Designing a minibinder against a bacterial putative glycosyltransferase

The target was a putative glycosyltransferase from bacteria.

Target sequence: MTVTILALTLNEIVGVKAILPQIDPAWYNQLIVVDGGSTDGTIEWCRENGYEVYVQKRKGIRFAYLEVMSHITGDVILTLSPDGNCEPTVIPLILEKMTHGYDLVIGSRYLDDATSSDDDLVTGFGNWLFTRTVNLLHHASYTDCMVIYRAFTKQLVYDLQLEQEDCYLLPEKLFKTVISWEPLMAVRAAKAKMKICEVAAGEPERLGGERKLQIFRWGAAYYFQFWRELWFWKPRSSK

Starting binder: QPYTREEVRILVRFLAAVLEEAGDPELLAKLQRVSREAEEAGADGDSWFEAIRSAFASEKLLRRLQR

Predicted structure:
């Protein structure tokens, strides 16, 4: 098993200084910092400290993934964001599961439900709504289908056709936003009956009050996708 | 995982809000009608949700969203 770690960054100088040194080189074969065009010293610090940096040209996390795909040498991809909700000690736990033939392993913010009481109501309600809907529509058992912190086989991206633009265009147009592939990966992995598990990883990030309209647009676009996937896409082999 | 009736009611409300934002009053009206009929028939949560899921799995309904 060969592993590529993608660290997604945009103006995360504090996070990269804190998190990247805790990622043991023995855990991976390749680490790429995929940067959204930082201006706070993130790119410079990463390069000065020996990290490979790819600066994405198109805005949005999905385009970070798409632009870097040809640079990935690993058979397994682990994605993370060094923004404070990433616990690096979970990385080897996720990767250990991948050695047992899992197609997708999610670092769930809500496994074991230690955050049940007084977290941000918007974040907690949104995760419940989306995860419950995905589970019931597509016969899954996720606790967190939205998180970036996950590992999956490189081949899974192509088997689930997550790189193809047609599945994002209508939701983005209707709700005037740009979305990523993490929730769709969860939906399609369940539909394809892939081998999936979750490990407990960190605590949910508390959302601030700003940009609540943009959060609703993302949520609406994703929720529309969950229902559309009942007919829009079918696994080729019905695995 | 059994669906409770209250869970279905919450999901219907959010789906209705999504369809209203998308600007398709015919799909919104269909959601409301299918949901009301299932609820009034005394459907448990699973049967109520399945009625909605079946209505939205139809290619005829979703062709309107592709235009």
């Amino acid at each position: 098993m060969t592993v590529t770690i993608l660290a997604l960054t945009l103006n995360e100088i504090v996070g990269v200084k804190a998190i990247l040194p805790q990622i043991d080189p023995a855990w991976y074969n390749q680490l790429i910092v995929v940067d959204g065009g930082s201006t706070d010293g993130t790119i410079e610090w990463c390069r000065e400290n020996g990290y490979e940096v790819y600066v994405q040209k198109r805005k949005g996390i999905r385009f970070a993934y798409l632009e870097v795909m040809s640079h990935i040498t690993g058979d397994v991809i682990l994605t993370l964001s060094p923004d404070g909700n990433c616990e690096p000690t979970v990385i080897p736990l996720i990767l250990e599961k991948m050695t047992h033939g899992y197609d997708l392993v999610i670092g769930s913010r809500y496994l074991d439900d230690a955050t049940s009481s007084d977290d941000d109501l918007v974040t907690g309600f949104g995760n419940w709504l989306f995860t419950r809907t995905v589970n019931l529509l597509h016969h899954a058992s996720y606790t967190d289908c939205m998180v970036i912190y996950r590992a999956f086989t490189k081949q899974l991206v192509y088997d689930l056709q997550l790189e193809q633009e047609d599945c994002y265009l209508l939701p983005e147009k209707l709700f005037k936003t740009v979305i990523s592939w993490e929730p769709l990966m969860a939906v399609r992995a369940a539909k394809a009956k892939m081998k999936i598990c979750e490990v407990a990883a960190g605590e949910p990030e508390r959302l601030g009050g700003e940009r609540k309209l943009q959060i609703f647009r993302w949520g609406a676009a994703y929720y529309f996708q969950f229902w559309r996937e009942l007919w829009f896409w079918k696994p080729r082999s019905s695995k | 995982q059994p669906y409770t009736r209250e869970e279905v009611r919450i999901l219907v409300r959010f789906l209705a809000a999504v369809l209203e934002e998308a600007g398709d009053p015919e799909l919104l009206a269909k959601l409301q009608r299918v949901s009301r009929e299932a609820e009034e028939a005394g459907a448990d949560g699973d049967s109520w949700f399945e009625a909605i899921r079946s209505a939205f799995a139809s290619e005829k309904l979703l062709r309107r969203l592709q235009r």

Every structure and binding outcome here was predicted by computer, and none was measured in an experiment.

1. The first variant changed L to Q at position 11, L to W at position 65 and Q to R at position 66. The old residues touched target L129, F224 and W231, respectively. Predicted binding improved over the start, making this the current lead. Binder Q11 hydrogen-bonded to target T133 and Y223, while R66 stayed against target W231. Binder W65 lay against target F224, R228 and W231, with a backbone hydrogen bond to the arginine. Both an amide paired with hydroxyls and a broad ring among aromatics plausibly helped.

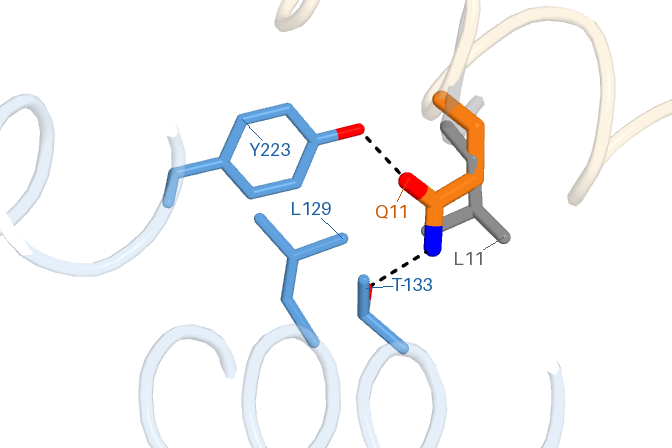
L to Q at position 11, with the old side chain gray, the new one orange and target L129, T133 and Y223 blue. Here and below, any dashes link polar atoms that lie close in one sampled model; a bond that most other predictions lack is treated as absent in the text.

2. Next came V to F at position 18 and A to V at position 57. The valine sat against target F175, A220 and F224, and the alanine grazed target L230. The modelled bond with the target was weaker than in the current lead. No reliable pose emerged, so it is only a guess that phenylalanine overfilled the valine's space.

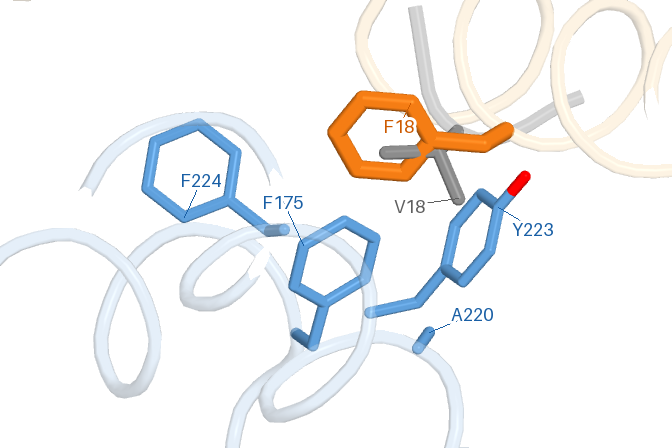
V to F at position 18, with target F175, A220, Y223 and F224.

3. This variant changed E to K at position 21, which rested on target F175, and A to Q at position 57, near target L230. Predicted engagement persisted about unchanged, and the lead was kept. Binder K21 still touched target F175, and Q57 only brushed target W231. Glutamate and lysine can both lay methylene groups on a ring, which may explain why reversing the charge was tolerated.

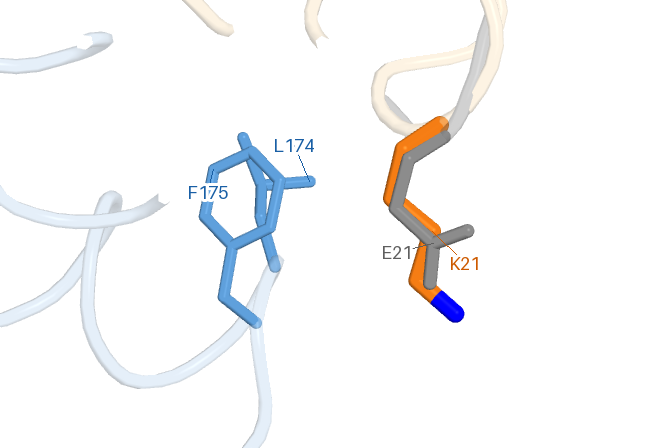
E to K at position 21, with target L174 and F175.

4. A to S at position 57 was paired with W to L at position 65. The alanine skimmed target L230, while the tryptophan spanned target F224, R228 and W231. The bottom line was poorer predicted binding. Binder S57 reached target W231, but L65 kept only target F224, and binder R66 came off target W231. Leucine probably covered too little of this broad patch, although the serine's share was not separated out.

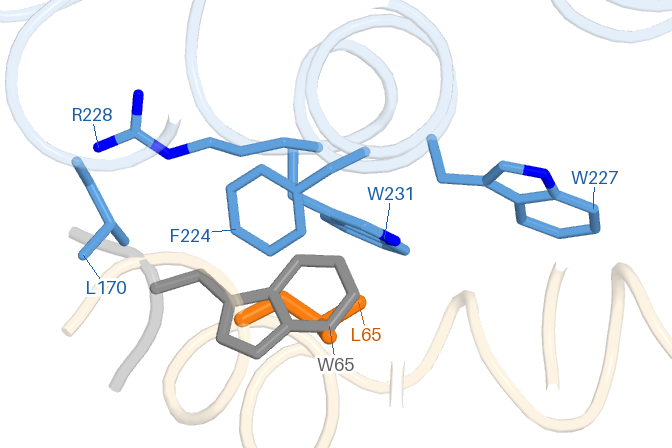
W to L at position 65, with target F224, R228 and W231.

5. F to P at position 14 was combined with W to L at position 65. The phenylalanine touched target F125, L129 and Y223, and the tryptophan target F224, R228 and W231. Computed binding deteriorated versus the current lead. In a shifted pose, binder P14 retained target L129 and Y223, while L65 met only target L170. Proline may have distorted the middle of the first helix, compounding the loss of two aromatic side chains.

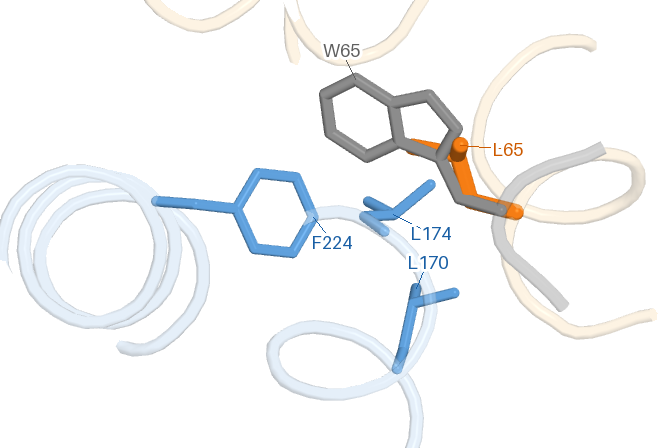
W to L at position 65, with the old binder laid onto the new pose beside target L170, L174 and F224.

6. The changes here were Q to Y at position 11 and F to Y at position 14. The glutamine hydrogen-bonded to target T133 and Y223, and the phenylalanine lay on target F125, L129 and Y223. The predicted association was far weaker than in the current lead. There was no trustworthy pose to inspect. A bulky ring replacing the amide, or an extra hydroxyl in a greasy patch, could each have been costly.

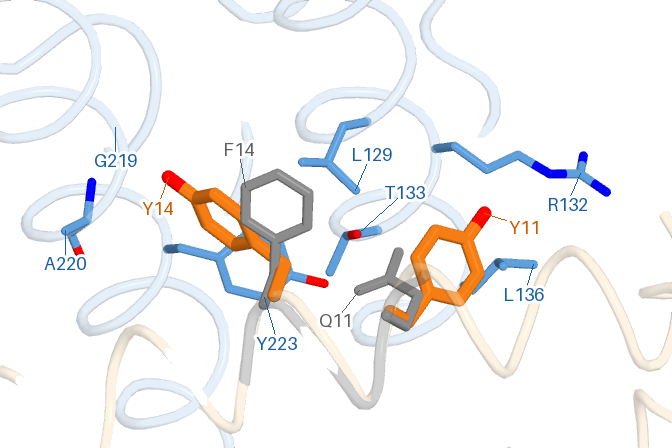
Q to Y at position 11 and F to Y at position 14, with target L129, T133, A220 and Y223.

7. This variant carried Q to Y at position 11, A to Y at position 22 and I to L at position 52. Their target partners had been T133 and Y223 for the glutamine, L174 for the alanine and W227 for the isoleucine. Predicted engagement waned sharply, and the binder could not be placed with confidence. Tyrosine at position 11 was shared with the previous variant, making it a suspect, though it was never tested alone.

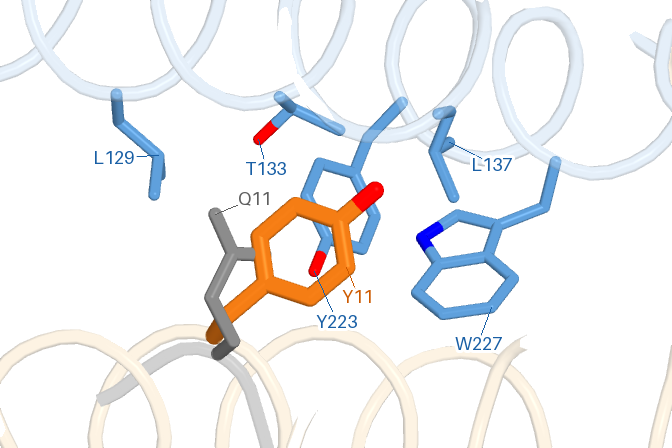
Q to Y at position 11, laid onto the earlier design's pose, with target T133, Y223 and W227.

8. Y to Q at position 3 came with L to K at position 15. The tyrosine, in a loop, leaned on target R132 and L136, and the leucine on target Y223 and W227. The net result was much poorer predicted binding, with no dependable pose. A likely cost was putting a charged amine where leucine had been sheltered against aromatic rings.

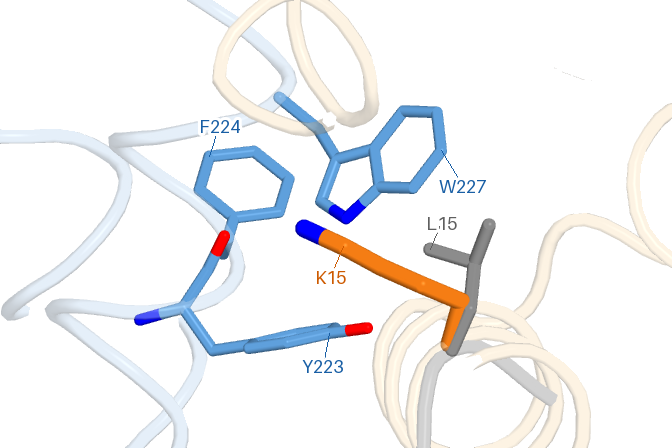
L to K at position 15, laid onto the earlier design's pose, with target Y223, F224 and W227.

9. The first helix received E to P at position 7 and R to E at position 13. The glutamate touched target W128 and formed a salt bridge with target R132, while the arginine had no steady partner. Predicted binding improved, and this became the current lead. Binder P7 rested on both of the glutamate's partners. Binder Q11 gained contact with target L129 and traded a hydrogen bond to target Y223 for one to R132. The salt bridge was evidently dispensable, and proline is usually easier to accommodate near a helix's start, but neither change was isolated.

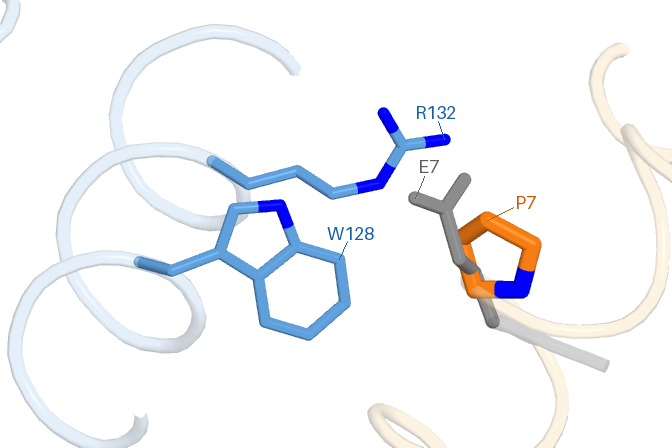
E to P at position 7, with target W128 and R132.

10. A single change, K to E at position 30, altered a second-helix residue with no steady target contact. The modelled bond was stronger than in the current lead, so this variant replaced it. Binder E30 had no steady partner either, but the pose shifted. Binder Y3 settled on target L136 and hydrogen-bonded to its backbone, while binder P7 left target W128 and R132. Direct contacts did not explain the effect, which may have come through overall charge or helix packing.

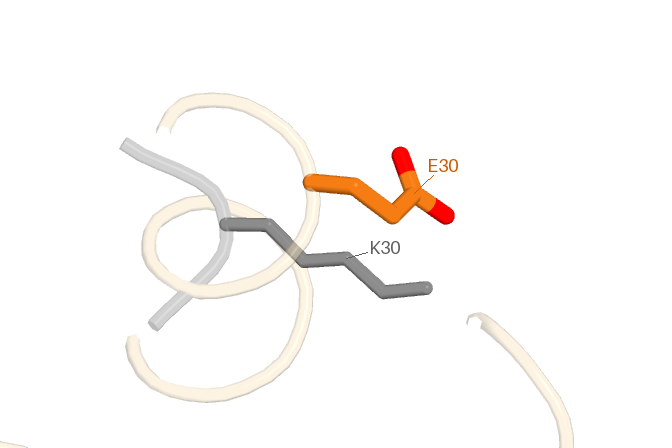
K to E at position 30, with no target residue near enough to draw.

11. This variant changed Y to F at position 3, Q to I at position 11 and E to K at position 30. The tyrosine hydrogen-bonded to target H139 and the L136 backbone, the glutamine to target T133 and Y223, and the glutamate had no steady contact. Computed engagement waned. Binder F3 touched target R132 and L136 without hydrogen bonds, and binder I11 made only glancing contacts. Lost polar pairing probably mattered, but so might undoing the favorable change at position 30.

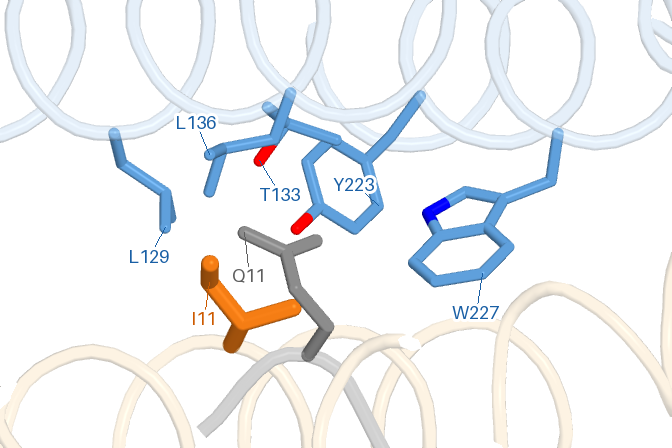
Q to I at position 11, with target L129, T133, L136, Y223 and W227.

12. F to Y at position 14 was joined by L to F at position 15. Both old residues touched target Y223, the first also meeting target L129 and the second target W227. The bottom line was far poorer predicted binding. The new rings kept those partners, and binder Y14 added target F130. However, binder Q11 lost hydrogen bonds to target T133 and Y223, as did binder Y3 to the target L136 backbone. The extra bulk may have pushed these polar groups out of alignment.

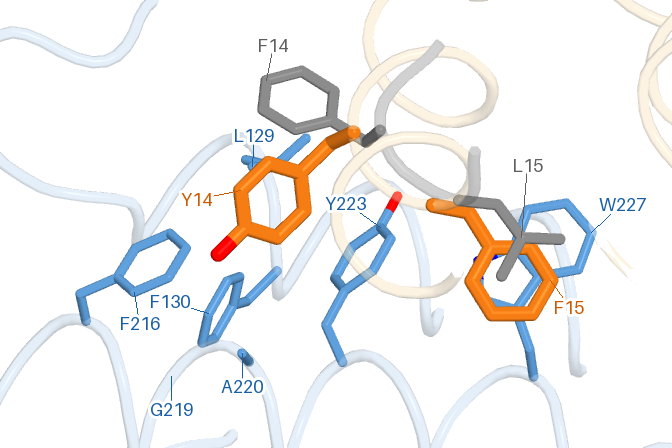
F to Y at position 14 and L to F at position 15, with target L129, F130, Y223 and W227.

13. Next were L to K at position 15 and A to M at position 22. The leucine lay against target Y223 and W227, and the alanine against target L174 and F175. Predicted binding deteriorated greatly, leaving the pose uncertain. Lysine at position 15 had now accompanied a large loss in two settings, suggesting that this aromatic surface disfavored a buried charge. Crowding by methionine could also have contributed.

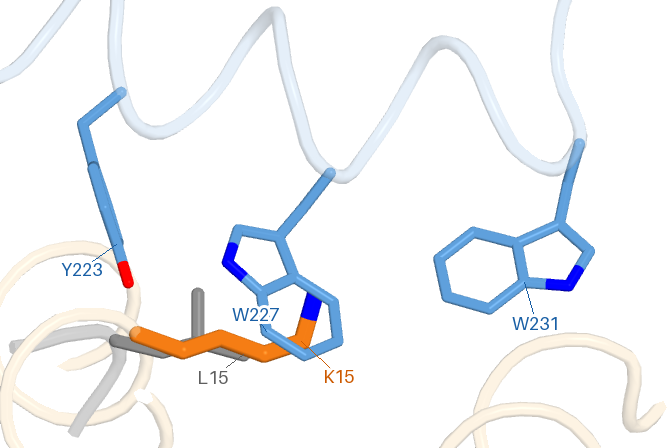
L to K at position 15, laid onto the earlier design's pose, with target Y223, W227 and W231.

14. This variant changed Q to R at position 11 and E to L at position 21. The glutamine nestled among target T133, L136 and Y223, and the glutamate rested on target F175. The modelled association was far weaker than in the current lead, and no credible pose was found. Arginine can donate hydrogen bonds, but its length and charge may not have suited a site that held a neutral amide. The leucine's role remained unresolved.

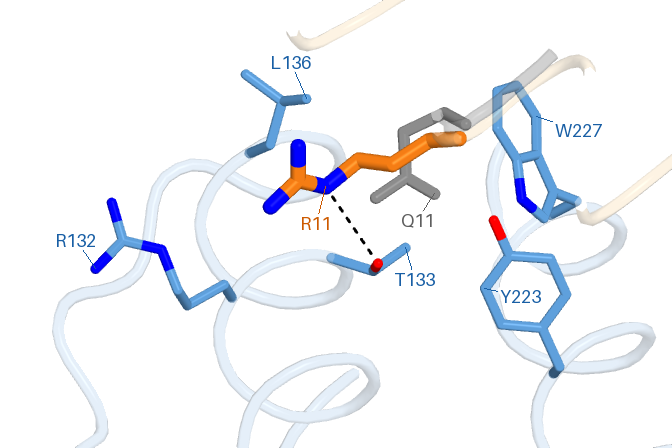
Q to R at position 11, with target R132, T133, L136 and Y223.

15. Y to Q at position 3 was paired with E to Q at position 21. The tyrosine engaged target L136 and H139, and the glutamate target F175. Predicted engagement stayed about the same, so the lead stood. Binder Q3 only grazed target L136, while Q21 held on to target F175. The tyrosine's contacts thus seemed expendable, which pointed further toward the lysine as the problem in variant 8.

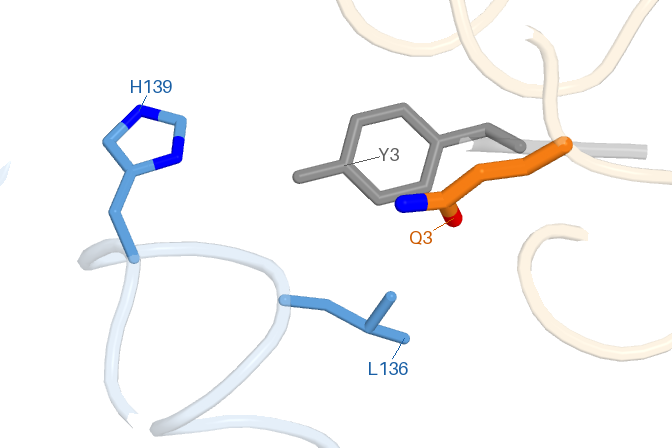
Y to Q at position 3, with target L136 and H139.

16. The changes were R to A at position 53 and R to F at position 64, where the arginines lightly touched target W231 and L170, respectively. The upshot was much poorer predicted binding. Binder A53 still brushed target W231, and F64 settled against target L170 and F224. Elsewhere, binder Y3 lost its hydrogen bond to target L136, and binder Q11 its packing against target Y223. These contacts hardly explained so large a drop, though removing two surface charges might have affected the binder itself.

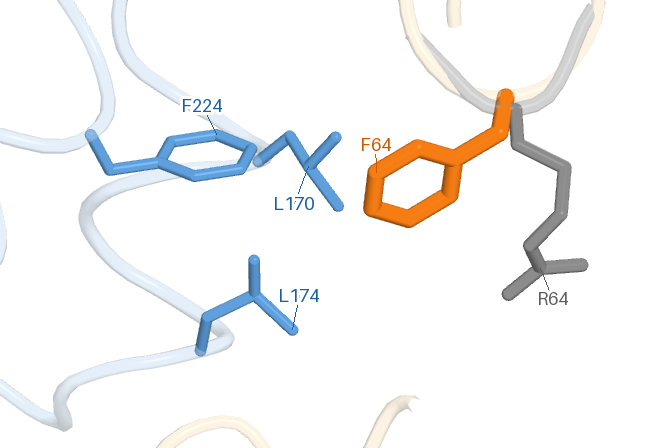
R to F at position 64, with target L170, L174 and F224.

17. This variant changed F to M at position 49 and L to I at position 62. The phenylalanine, in the third helix, touched target L137 and W227, and the leucine, in the fourth, target W231. Predicted binding improved, and both changes were kept. Binder M49 retained both partners and added target L136, while I62 stayed on target W231. Flexible methionine may have followed this hydrophobic surface better than a rigid ring, although the isoleucine could share the credit.

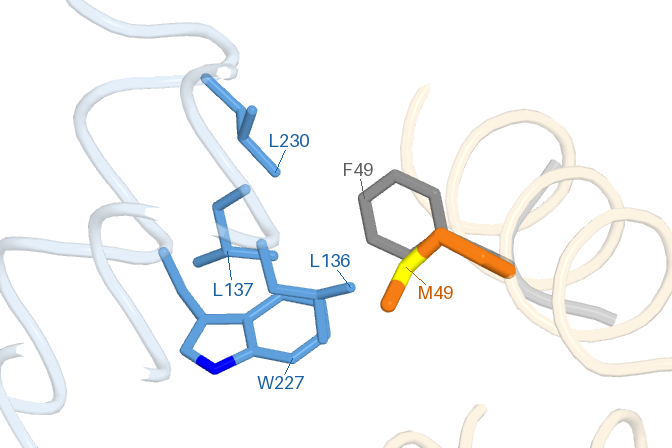
F to M at position 49, with target L136, L137, W227 and L230.

Variant 17 was the best design overall, with a confidently modelled interface and far better predicted binding than the start. It carried the changes from variants 1, 9, 10 and 17, giving binder P7, Q11, E13, E30, M49, I62, W65 and R66.

Final binder: QPYTREPVRIQVEFLAAVLEEAGDPELLAELQRVSREAEEAGADGDSWMEAIRSAFASEKLIRRWRR

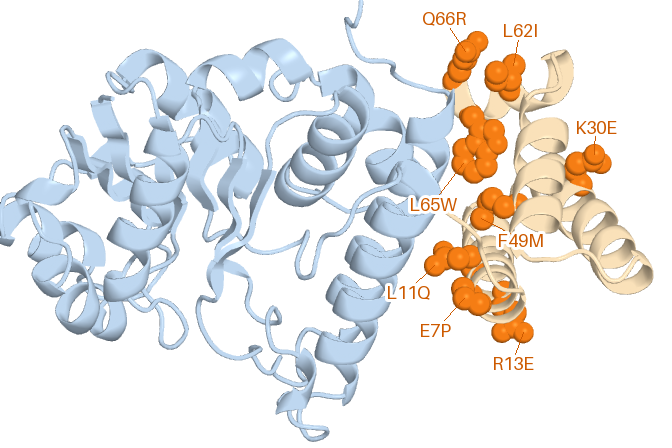
The final complex, with the target pale blue, the binder pale orange and side chains that differ from the start as orange spheres.

The predictions favored a binder that covered the target's aromatic, largely helical face with well-fitted hydrophobic side chains around a neutral polar anchor. That anchor was glutamine at position 11, paired with target T133 and Y223. Along the same helix, binder F14, L15, V18 and A22 formed a nonpolar strip running from target L129 across Y223 and W227 to F175. The best design also had methionine at position 49 against target L136, L137 and W227, isoleucine at position 62 on target W231, and a broad tryptophan at position 65 across target F224, R228 and W231. Positions 3 and 21 tolerated some polar replacements, and glutamate was favored over lysine at position 30, away from the interface.

The predictions disfavored variants with tyrosine, isoleucine or arginine at position 11, proline or tyrosine at 14, lysine or phenylalanine at 15, bulkier residues at 18 or 22, leucine at 65, or both arginines removed at 53 and 64. Those changes all came in combinations, so each warning is an inference. Extra hydrophobic contact alone did not ensure better predicted binding, especially where the hydrogen bonds at position 11 were lost.